Substitutions in a minibinder against a C-type lysozyme inhibitor domain protein

The target was a protein containing a C-type lysozyme inhibitor domain. Its site consisted mostly of strands and their connecting loops, with some helical residues near the N terminus.

Target sequence: MKMWTLAKMSVAAAALSFAASAASASEITIKLPDSVKVSTNSILYKCGAKDLSVTYYNAGDISLAKLELEDETVVASNVISGSGAKYAGSVYIWWTKGKTASLYNLIDNPEEDKPISCVEQ

The binder had 79 residues, with a short strand ahead of three helices.

Starting binder sequence: NNSKNQIPGGISYIQFLLNIFMQQIIQLFKELKRRGYSKEEIYRILLEEIEAVFKKYGVSEEEQRKFIETFERYFRKNA

Co-folded model of the target and the binder:
């Protein structure tokens, strides 16, 4: 029986290199070169009967979407997509195309065929 | 203006880590299934990796419980 390890899962290590005690819940700061501009933009979406606030962070090649879901906040990282902007975090996929977006919960929709449709307000 | 060369605050370090880590767990799950590991072995391998990360980064009991609950929901639906 083989044990597969992602012991080389150091891809997120840069964001985790700051030592924080177990008692600390303080935010972290990712330092970037002086030439990199940072933008932050919050957009409210209507997703059926519910609202979803999404904050986009863009800084050079870094692109994040913070999703304010009903019971949790999720930070999703931009991933390669054929069109639009696709973000992945936790069990969620957030995929934007223009003023519309799709929210996938991979627990309930592992085949990614029935997203929740959302529209920019 | 945005004169700071850093991503603005409001993002918990542990929350960010665990959100990325969950996606990595999902990818490892898919790879182990592709390699033909049994459902029981996949569960054991993944839980061992999860517990190692909790220990390494001192993840609080509350955050551990939330992560495990989410992982187990994913595993039940997809294993």
């Amino acid at each position: 029986m083989k044990m597969w390890t992602l012991a080389k899962m150091s891809v997120a290590a840069a964001a985790l290199s700051f030592a924080a005690s177990a008692a600390s819940a303080s935010e972290i700061t990712i330092k970037l070169p002086d030439s990199v501009k940072v933008s932050t933009n919050s957009i409210l979406y209507k997703c059926g009967a519910k609202d979803l606030s999404v904050t986009y962070y863009n800084a050079g090649d870094i692109s994040l979407a913070k999703l304010e879901l009903e019971d949790e906040t999720v930070v999703a990282s931009n991933v390669i997509s054929g069109s639009g902007a696709k973000y992945a975090g936790s069990v969620y996929i957030w995929w934007t195309k223009g003023k519309t977006a799709s929210l996938y919960n991979l627990i309930d929709n592992p085949e990614e065929d029935k997203p929740i449709s959302c529209v920019e307000q | 203006n945005n004169s700071k060369n850093q991503i603005p605050g409001g993002i918990s370090y542990i929350q960010f880590l665990l959100n990325i880590f969950m996606q990595q767990i999902i990818q490892l799950f898919k790879e182990l299934k592709r390699r033909g590991y049994s459902k029981e072995e996949i569960y054991r391998i993944l839980l061992e990796e999860i517990e190692a990360v909790f220990k390494k980064y001192g993840v609080s009991e509350e955050e551990q419980r939330k992560f495990i609950e989410t992982f187990e929901r994913y595993f039940r639906k997809n294993a």

All structures and outcomes described here are unverified predictions from a structural model, not measurements. Each candidate was made from and compared with the template, meaning the best design so far, and its substitutions were carried forward only where stated.

1. For the E49R variant, the interface with the target was predicted to be weaker. Binder Glu49, in the second helix, had grazed target Trp4 and Thr5, whereas arginine found no steady partner. Binder Leu28 and Leu32 also lost Trp4, and Leu17 lost target Leu16. These hydrophobic losses may have outweighed the gains elsewhere, including a salt bridge from binder Lys77 to target Asp108.

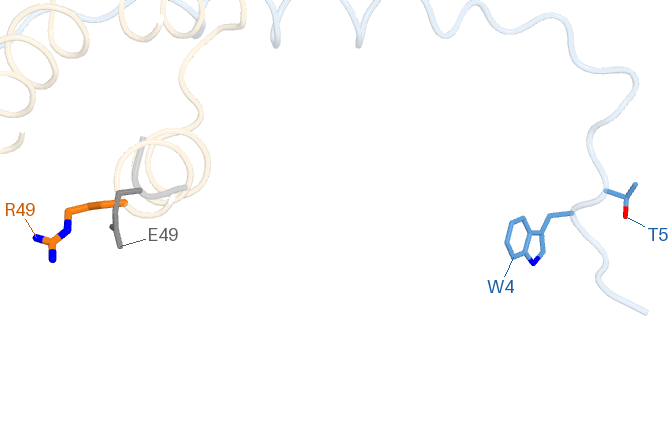
E49R is shown near target Trp4 and Thr5, with the old side chain gray, the new one orange and target residues blue. Throughout, dashed lines are the polar contacts of just the one model drawn; only those that persist from model to model count as bonds in the text.

2. Per the model, Y37E probably impaired recognition of the target. Binder Tyr37, in a loop, had brushed target Trp4, but glutamate made no lasting contact. A carboxylate is a poor substitute for an aromatic ring beside tryptophan, although so light a contact leaves that explanation tentative. New backbone bonds to target Ser26 and Ile30 did not compensate.

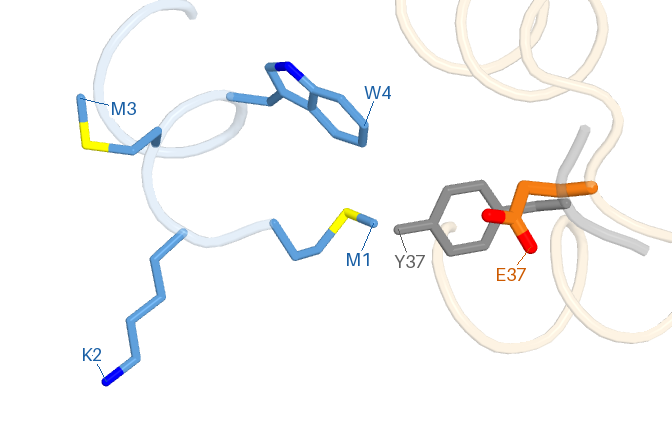
Y37E is shown with target Met1, Lys2, Met3 and Trp4.

3. Relative to the template, E48D made the predicted interaction neither stronger nor weaker. Neither acid held a steady target contact from this position in the binder's second helix, so shortening the side chain presumably mattered little.

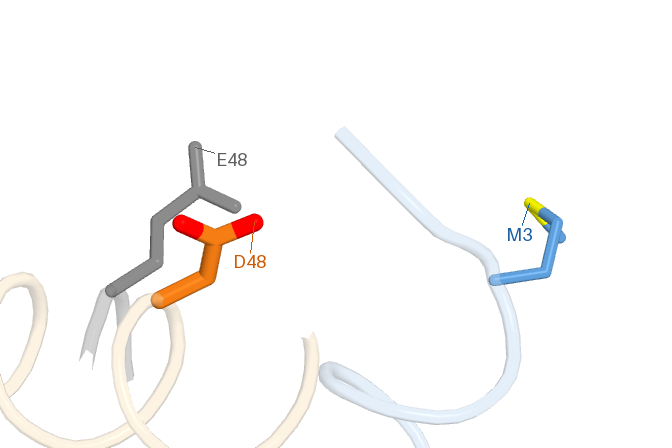
E48D is shown with target Met3.

4. The computed verdict on Y13E + E31Q + E49R was greatly reduced binding. The model could not place this candidate reliably. In the binder's first helix, Tyr13 had rested against target Ile28, a hydrophobic partner ill suited to glutamate, while Glu31 had no steady contact. E49R had already been unfavorable alone, and the other substitutions' shares could not be separated.

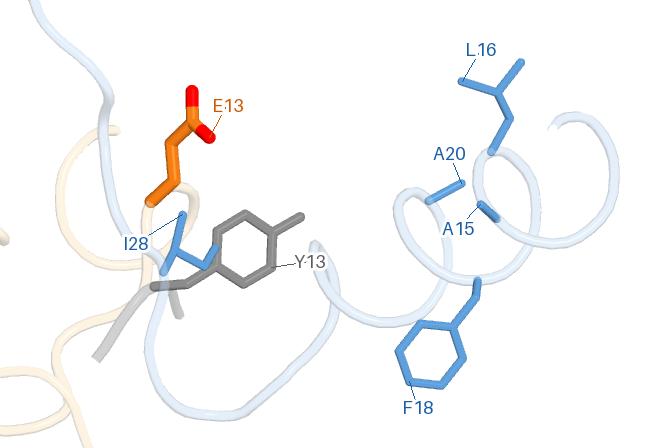
Y13E is shown with target Ala15, Leu16, Phe18, Ala20 and Ile28.

5. Predicted binding by the K56Q variant surpassed that of the template. Neither lysine nor the neutral glutamine engaged the target steadily from the binder's second helix. Elsewhere, binder Tyr74 reached target Ile107 and binder Lys77 paired with target Asp108. Both contacts had also appeared with E49R, so they did not fully explain the gain. This candidate became the template.

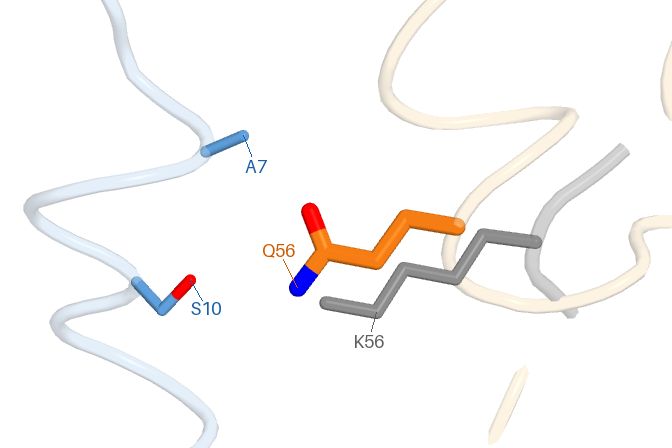
K56Q is shown with target Ala7 and Ser10.

6. For the N1D + N5P + Q24Y variant, the modelled interface was weaker. The binder shifted on the target. In its N-terminal loop, Asp1 formed a backbone hydrogen bond to target Asp34, while Pro5 gave up asparagine's hydrogen bond to that residue and leaned on target Leu32 and Val38. Binder Tyr24, in the first helix, only skimmed target Trp4. No single substitution could be blamed.

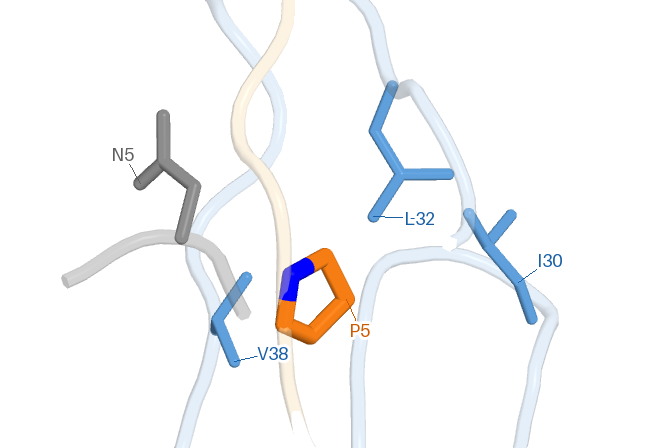
N5P is shown with target Ile30, Leu32 and Val38, the old binder laid onto the new pose.

7. Per the model, I11R + E49L + K77R probably impaired recognition severely. No trustworthy arrangement of the complex emerged. Binder Ile11, in the loop after the strand, had lain against target Lys66 and Val75, where arginine would bring positive charge beside a lysine and a hydrophobic group. The candidate also altered binder Glu49, near target Trp4, and Lys77, the partner of target Asp108, so the cause remained uncertain.

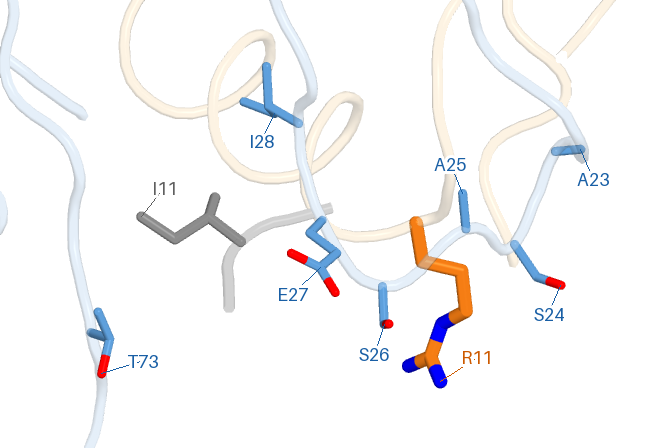
I11R is shown with target Ala23 through Ile28 and Thr73, the variant laid onto the earlier design's pose.

8. Relative to the template, Q23P made the predicted interaction weaker. From the binder's first helix, Gln23 had hydrogen-bonded to the backbone of target Ser90 and Tyr92. Proline stayed against target Ala88 and Gly89 but could not supply those bonds, and it tends to strain a helix. The salt bridge to target Asp108 also disappeared.

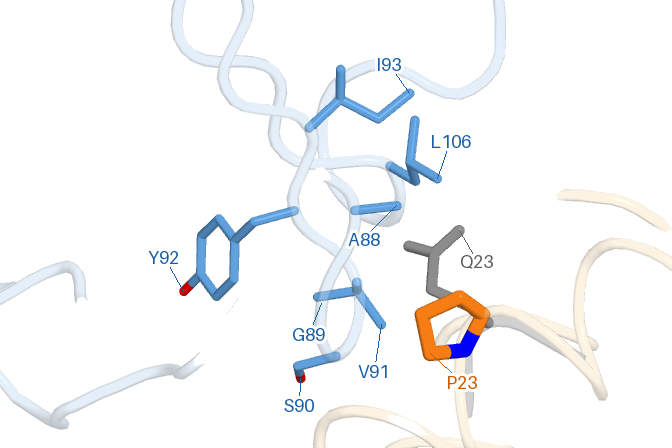
Q23P is shown with target Ala88 through Ile93 and Leu106.

9. The computed verdict on I11A was sharply reduced binding. Binder Ile11 had combined contacts to target Lys66 and Val75 with a backbone bond to target Ile28. Alanine merely grazed target Ser26 and Val75, the binder moved, and its Ile7 lost target Tyr57. A methyl group was apparently too small to anchor this loop.

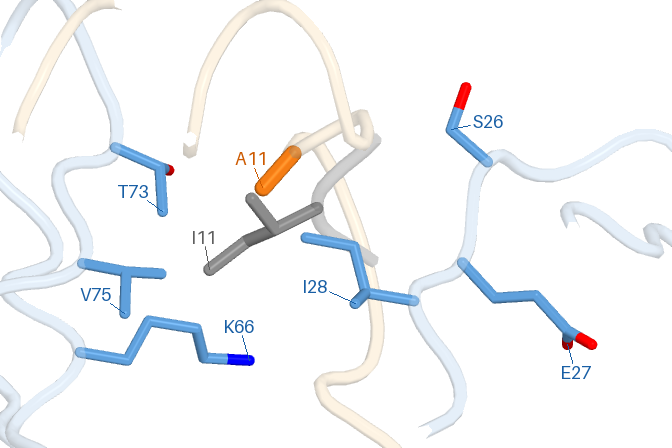
I11A is shown with target Ser26, Glu27, Ile28, Lys66, Thr73 and Val75.

10. Predicted binding by the S12L variant trailed that of the template. Binder Ser12, just before the first helix, had touched target Ser26, and leucine reached Glu27 as well. The added contact did not explain the decline, though a hydrophobic side chain may have been a poor match for these polar neighbors.

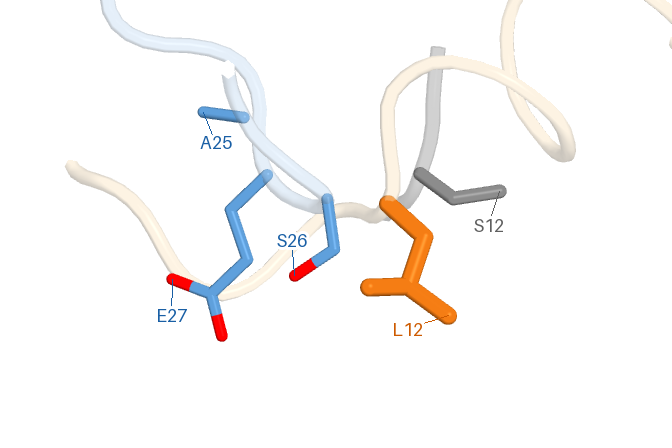
S12L is shown with target Ala25, Ser26 and Glu27.

11. For the P8D + G9L + F21Y variant, the modelled interface was far stronger. In the binder's strand, Asp8 exchanged proline's contacts with target Tyr57 for a hydrogen bond to target Thr29. Where binder Gly9 had hardly met the target, leucine nestled against Ile28, Tyr57 and Leu64 and made backbone bonds to Ile28 and Lys66. Binder Ile7 gained a backbone pairing with target Ile30, while first-helix position 21 remained without a steady contact. Hydrophobic filling and better strand pairing plausibly worked together, but no substitution was isolated. All three entered the template.

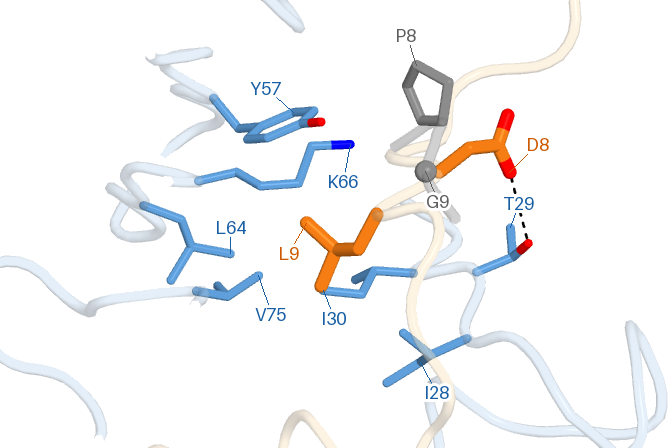
G9L and P8D are shown with target Ile28, Thr29, Ile30, Tyr57, Leu64, Lys66 and Val75.

12. Per the model, Q6E + I11V + Y13K probably left recognition intact. In the binder's strand, Glu6 kept glutamine's contacts with target Thr29 and Lys31. Binder Val11 lost target Thr73 but retained Val75 and the backbone bond to Ile28, suggesting that a smaller branched side chain could serve here. Binder Lys13 traded tyrosine's contact with target Leu16 for contacts with Ser24, Ser26 and Ile28.

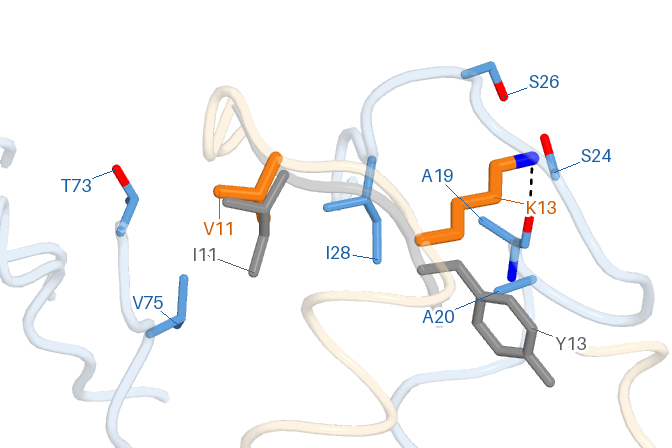
Y13K and I11V are shown with target Ala19, Ala20, Ser24, Ser26, Ile28, Thr73 and Val75.

13. Relative to the template, I7Y + N19S + N78V made the predicted interaction much weaker. Binder Tyr7 kept its strand pairing but left target Leu32 for Ile30, Val38 and Thr40. Binder Ser19, in the first helix, still hydrogen-bonded to the target backbone but lost Val74. Binder Val78, in the third helix, lacked asparagine's bond to target Ile107. Binder Asp8 also lost target Thr29 and approached the like-charged Glu27. Any of these changes could have contributed.

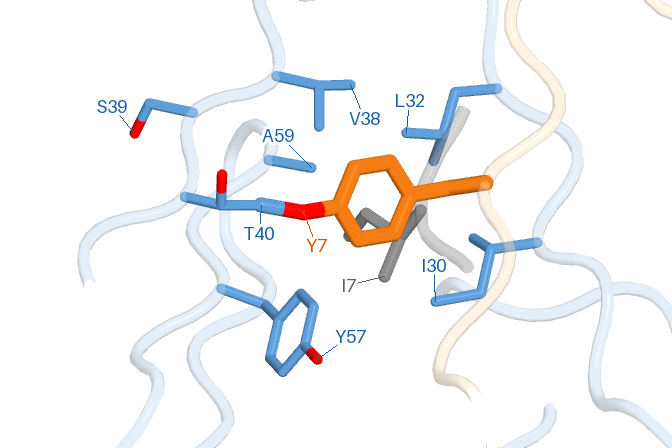
I7Y is shown with target Ile30, Leu32, Val38, Ser39, Thr40, Tyr57 and Ala59.

14. The computed verdict on R73F was essentially unchanged binding. In the binder's third helix, both arginine and phenylalanine lay against target Ile107. This contact probably needed only some nonpolar surface, which either arginine's stem or an aromatic ring could offer.

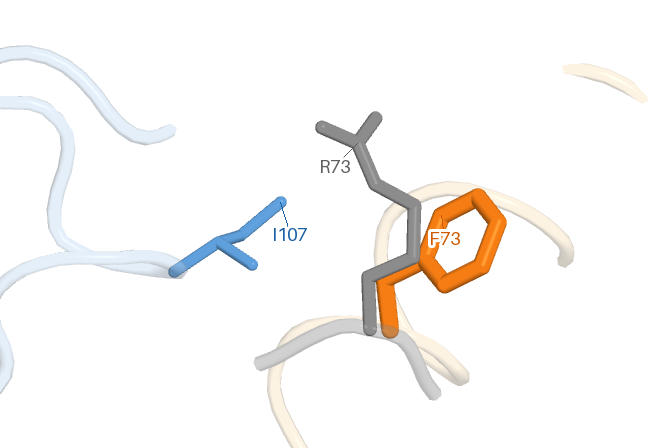
R73F is shown with target Ile107.

15. Predicted binding by the N19L variant fell short of the template's. Leucine touched target Val74 and Val75 and kept the backbone pairing with Ser90, but it could not reproduce the side-chain hydrogen bond from binder Asn19 to the Val75 backbone. Binder contacts with target Thr73, Val91 and Ile107 also thinned. Since serine had lost Val74, asparagine's value may have lain in combining reach with polarity.

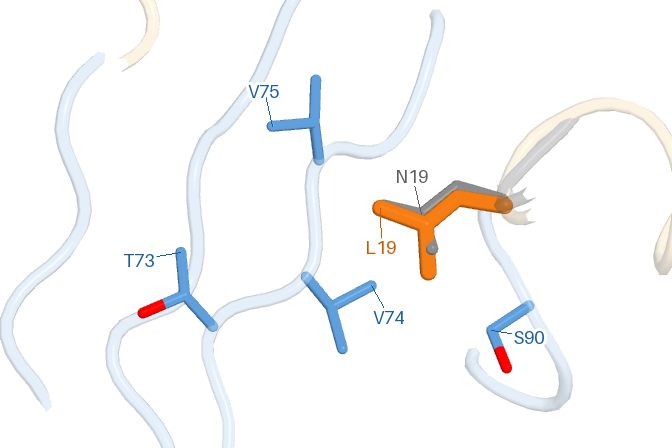
N19L is shown with target Thr73, Val74, Val75 and Ser90.

16. For the I45L variant, the modelled interface was about as strong as before. Binder Ile45, in the second helix, had no steady partner, whereas leucine reached target Trp4. Binder Lys77 and Asn78 meanwhile lost contacts with target Ile107, which may have offset any benefit.

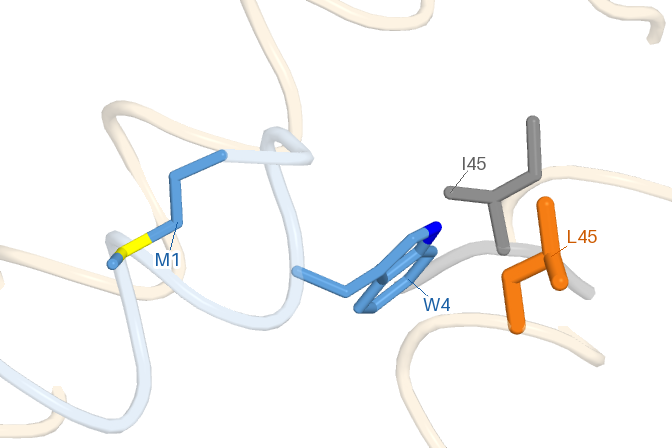
I45L is shown with target Met1 and Trp4.

17. Per the model, Q23K probably impaired recognition greatly. Lysine only brushed target Ser90, giving up binder Gln23's contacts with target Ala88 and Gly89 and its bonds to the Ser90 and Tyr92 backbone. Binder Asn19 also lost its pairing with Ser90. Together with the proline result, this suggested a need for glutamine's neutral amide, which can both donate and accept hydrogen bonds.

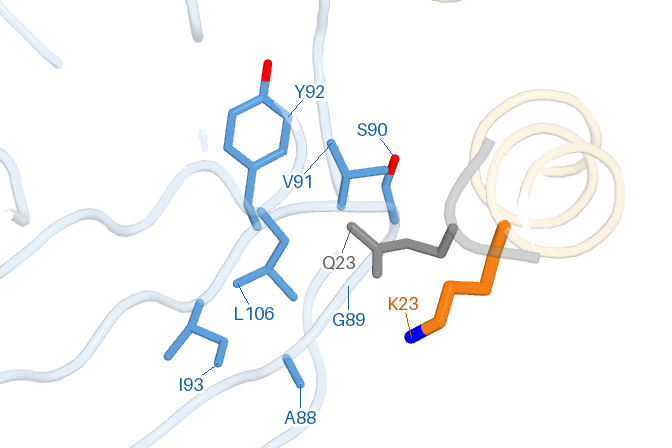
Q23K is shown with target Ala88 through Ile93 and Leu106.

18. Relative to the template, N5I made the predicted interaction neither stronger nor weaker. Binder Asn5 had hydrogen-bonded to the backbone of target Leu32, Pro33 and Val36. Isoleucine instead lay against target Leu32 and Val38. The pose changed, with binder Ile5 taking over Ile7's pairing with target Ile30 and binder Ser3 pairing with Leu32. The strand seemed to have slid into a comparable register.

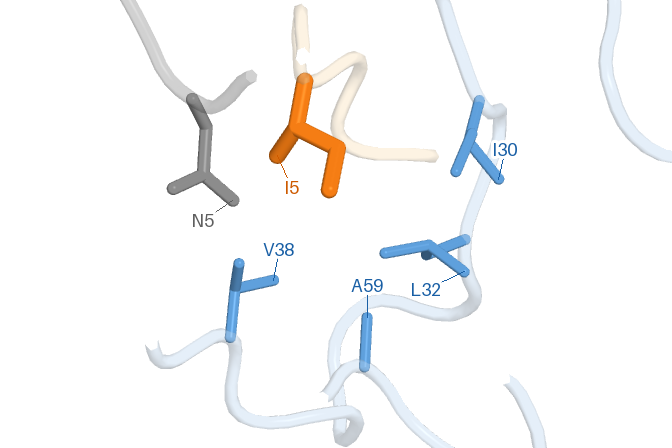
N5I is shown with target Ile30, Leu32, Val38 and Ala59, the old binder laid onto the new pose.

19. The computed verdict on D8N was little or no change in binding. Both aspartate and asparagine hydrogen-bonded from the binder's strand to target Thr29, so the negative charge appeared dispensable.

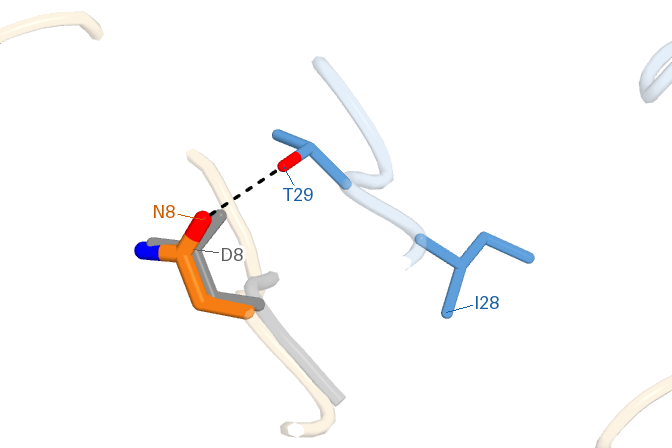
D8N is shown with target Ile28 and Thr29.

The best design was candidate 11, carrying P8D + G9L + F21Y + K56Q. It was predicted to bind far better than the starting design, and its interface was modelled with confidence.

Final binder sequence: NNSKNQIDLGISYIQFLLNIYMQQIIQLFKELKRRGYSKEEIYRILLEEIEAVFKQYGVSEEEQRKFIETFERYFRKNA

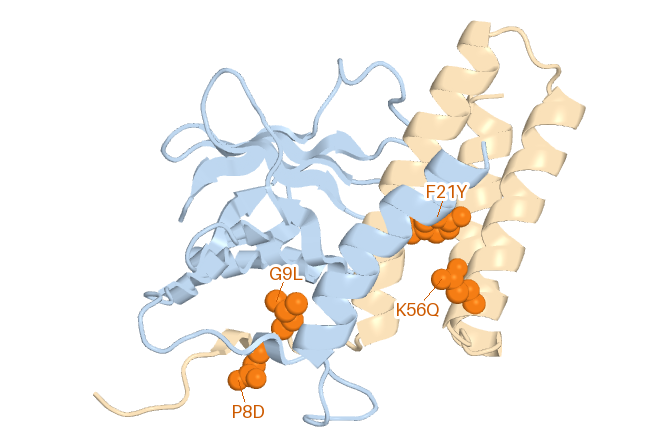
The whole final complex is shown with the target pale blue, the binder pale orange and the side chains that differ from the start as orange spheres.

The predictions favored a binder whose strand and following loop paired with the target backbone at Ile28 and Ile30 while covering the hydrophobic surface nearby. Binder Ile7 met target Leu32 and Tyr57, Leu9 met Ile28, Tyr57 and Leu64, and Phe16 met Ile28, Leu64 and Val75, although none was tested alone. Binder position 11 favored a branched hydrophobic side chain against target Val75, and position 8 accepted either aspartate or asparagine as a partner for target Thr29.

In the first helix, the predictions favored the neutral amides of binder Asn19 and Gln23, directed at the backbone of target Val75, Ser90 and Tyr92. The third helix added contacts with target Val91, Leu106 and Ile107 and a salt bridge from binder Lys77 to target Asp108. Binder positions 5, 45, 48 and 73 tolerated the single substitutions tried. The predictions argued against alanine at binder position 11, leucine at 12 or 19, proline or lysine at 23, glutamate at 37 and arginine at 49.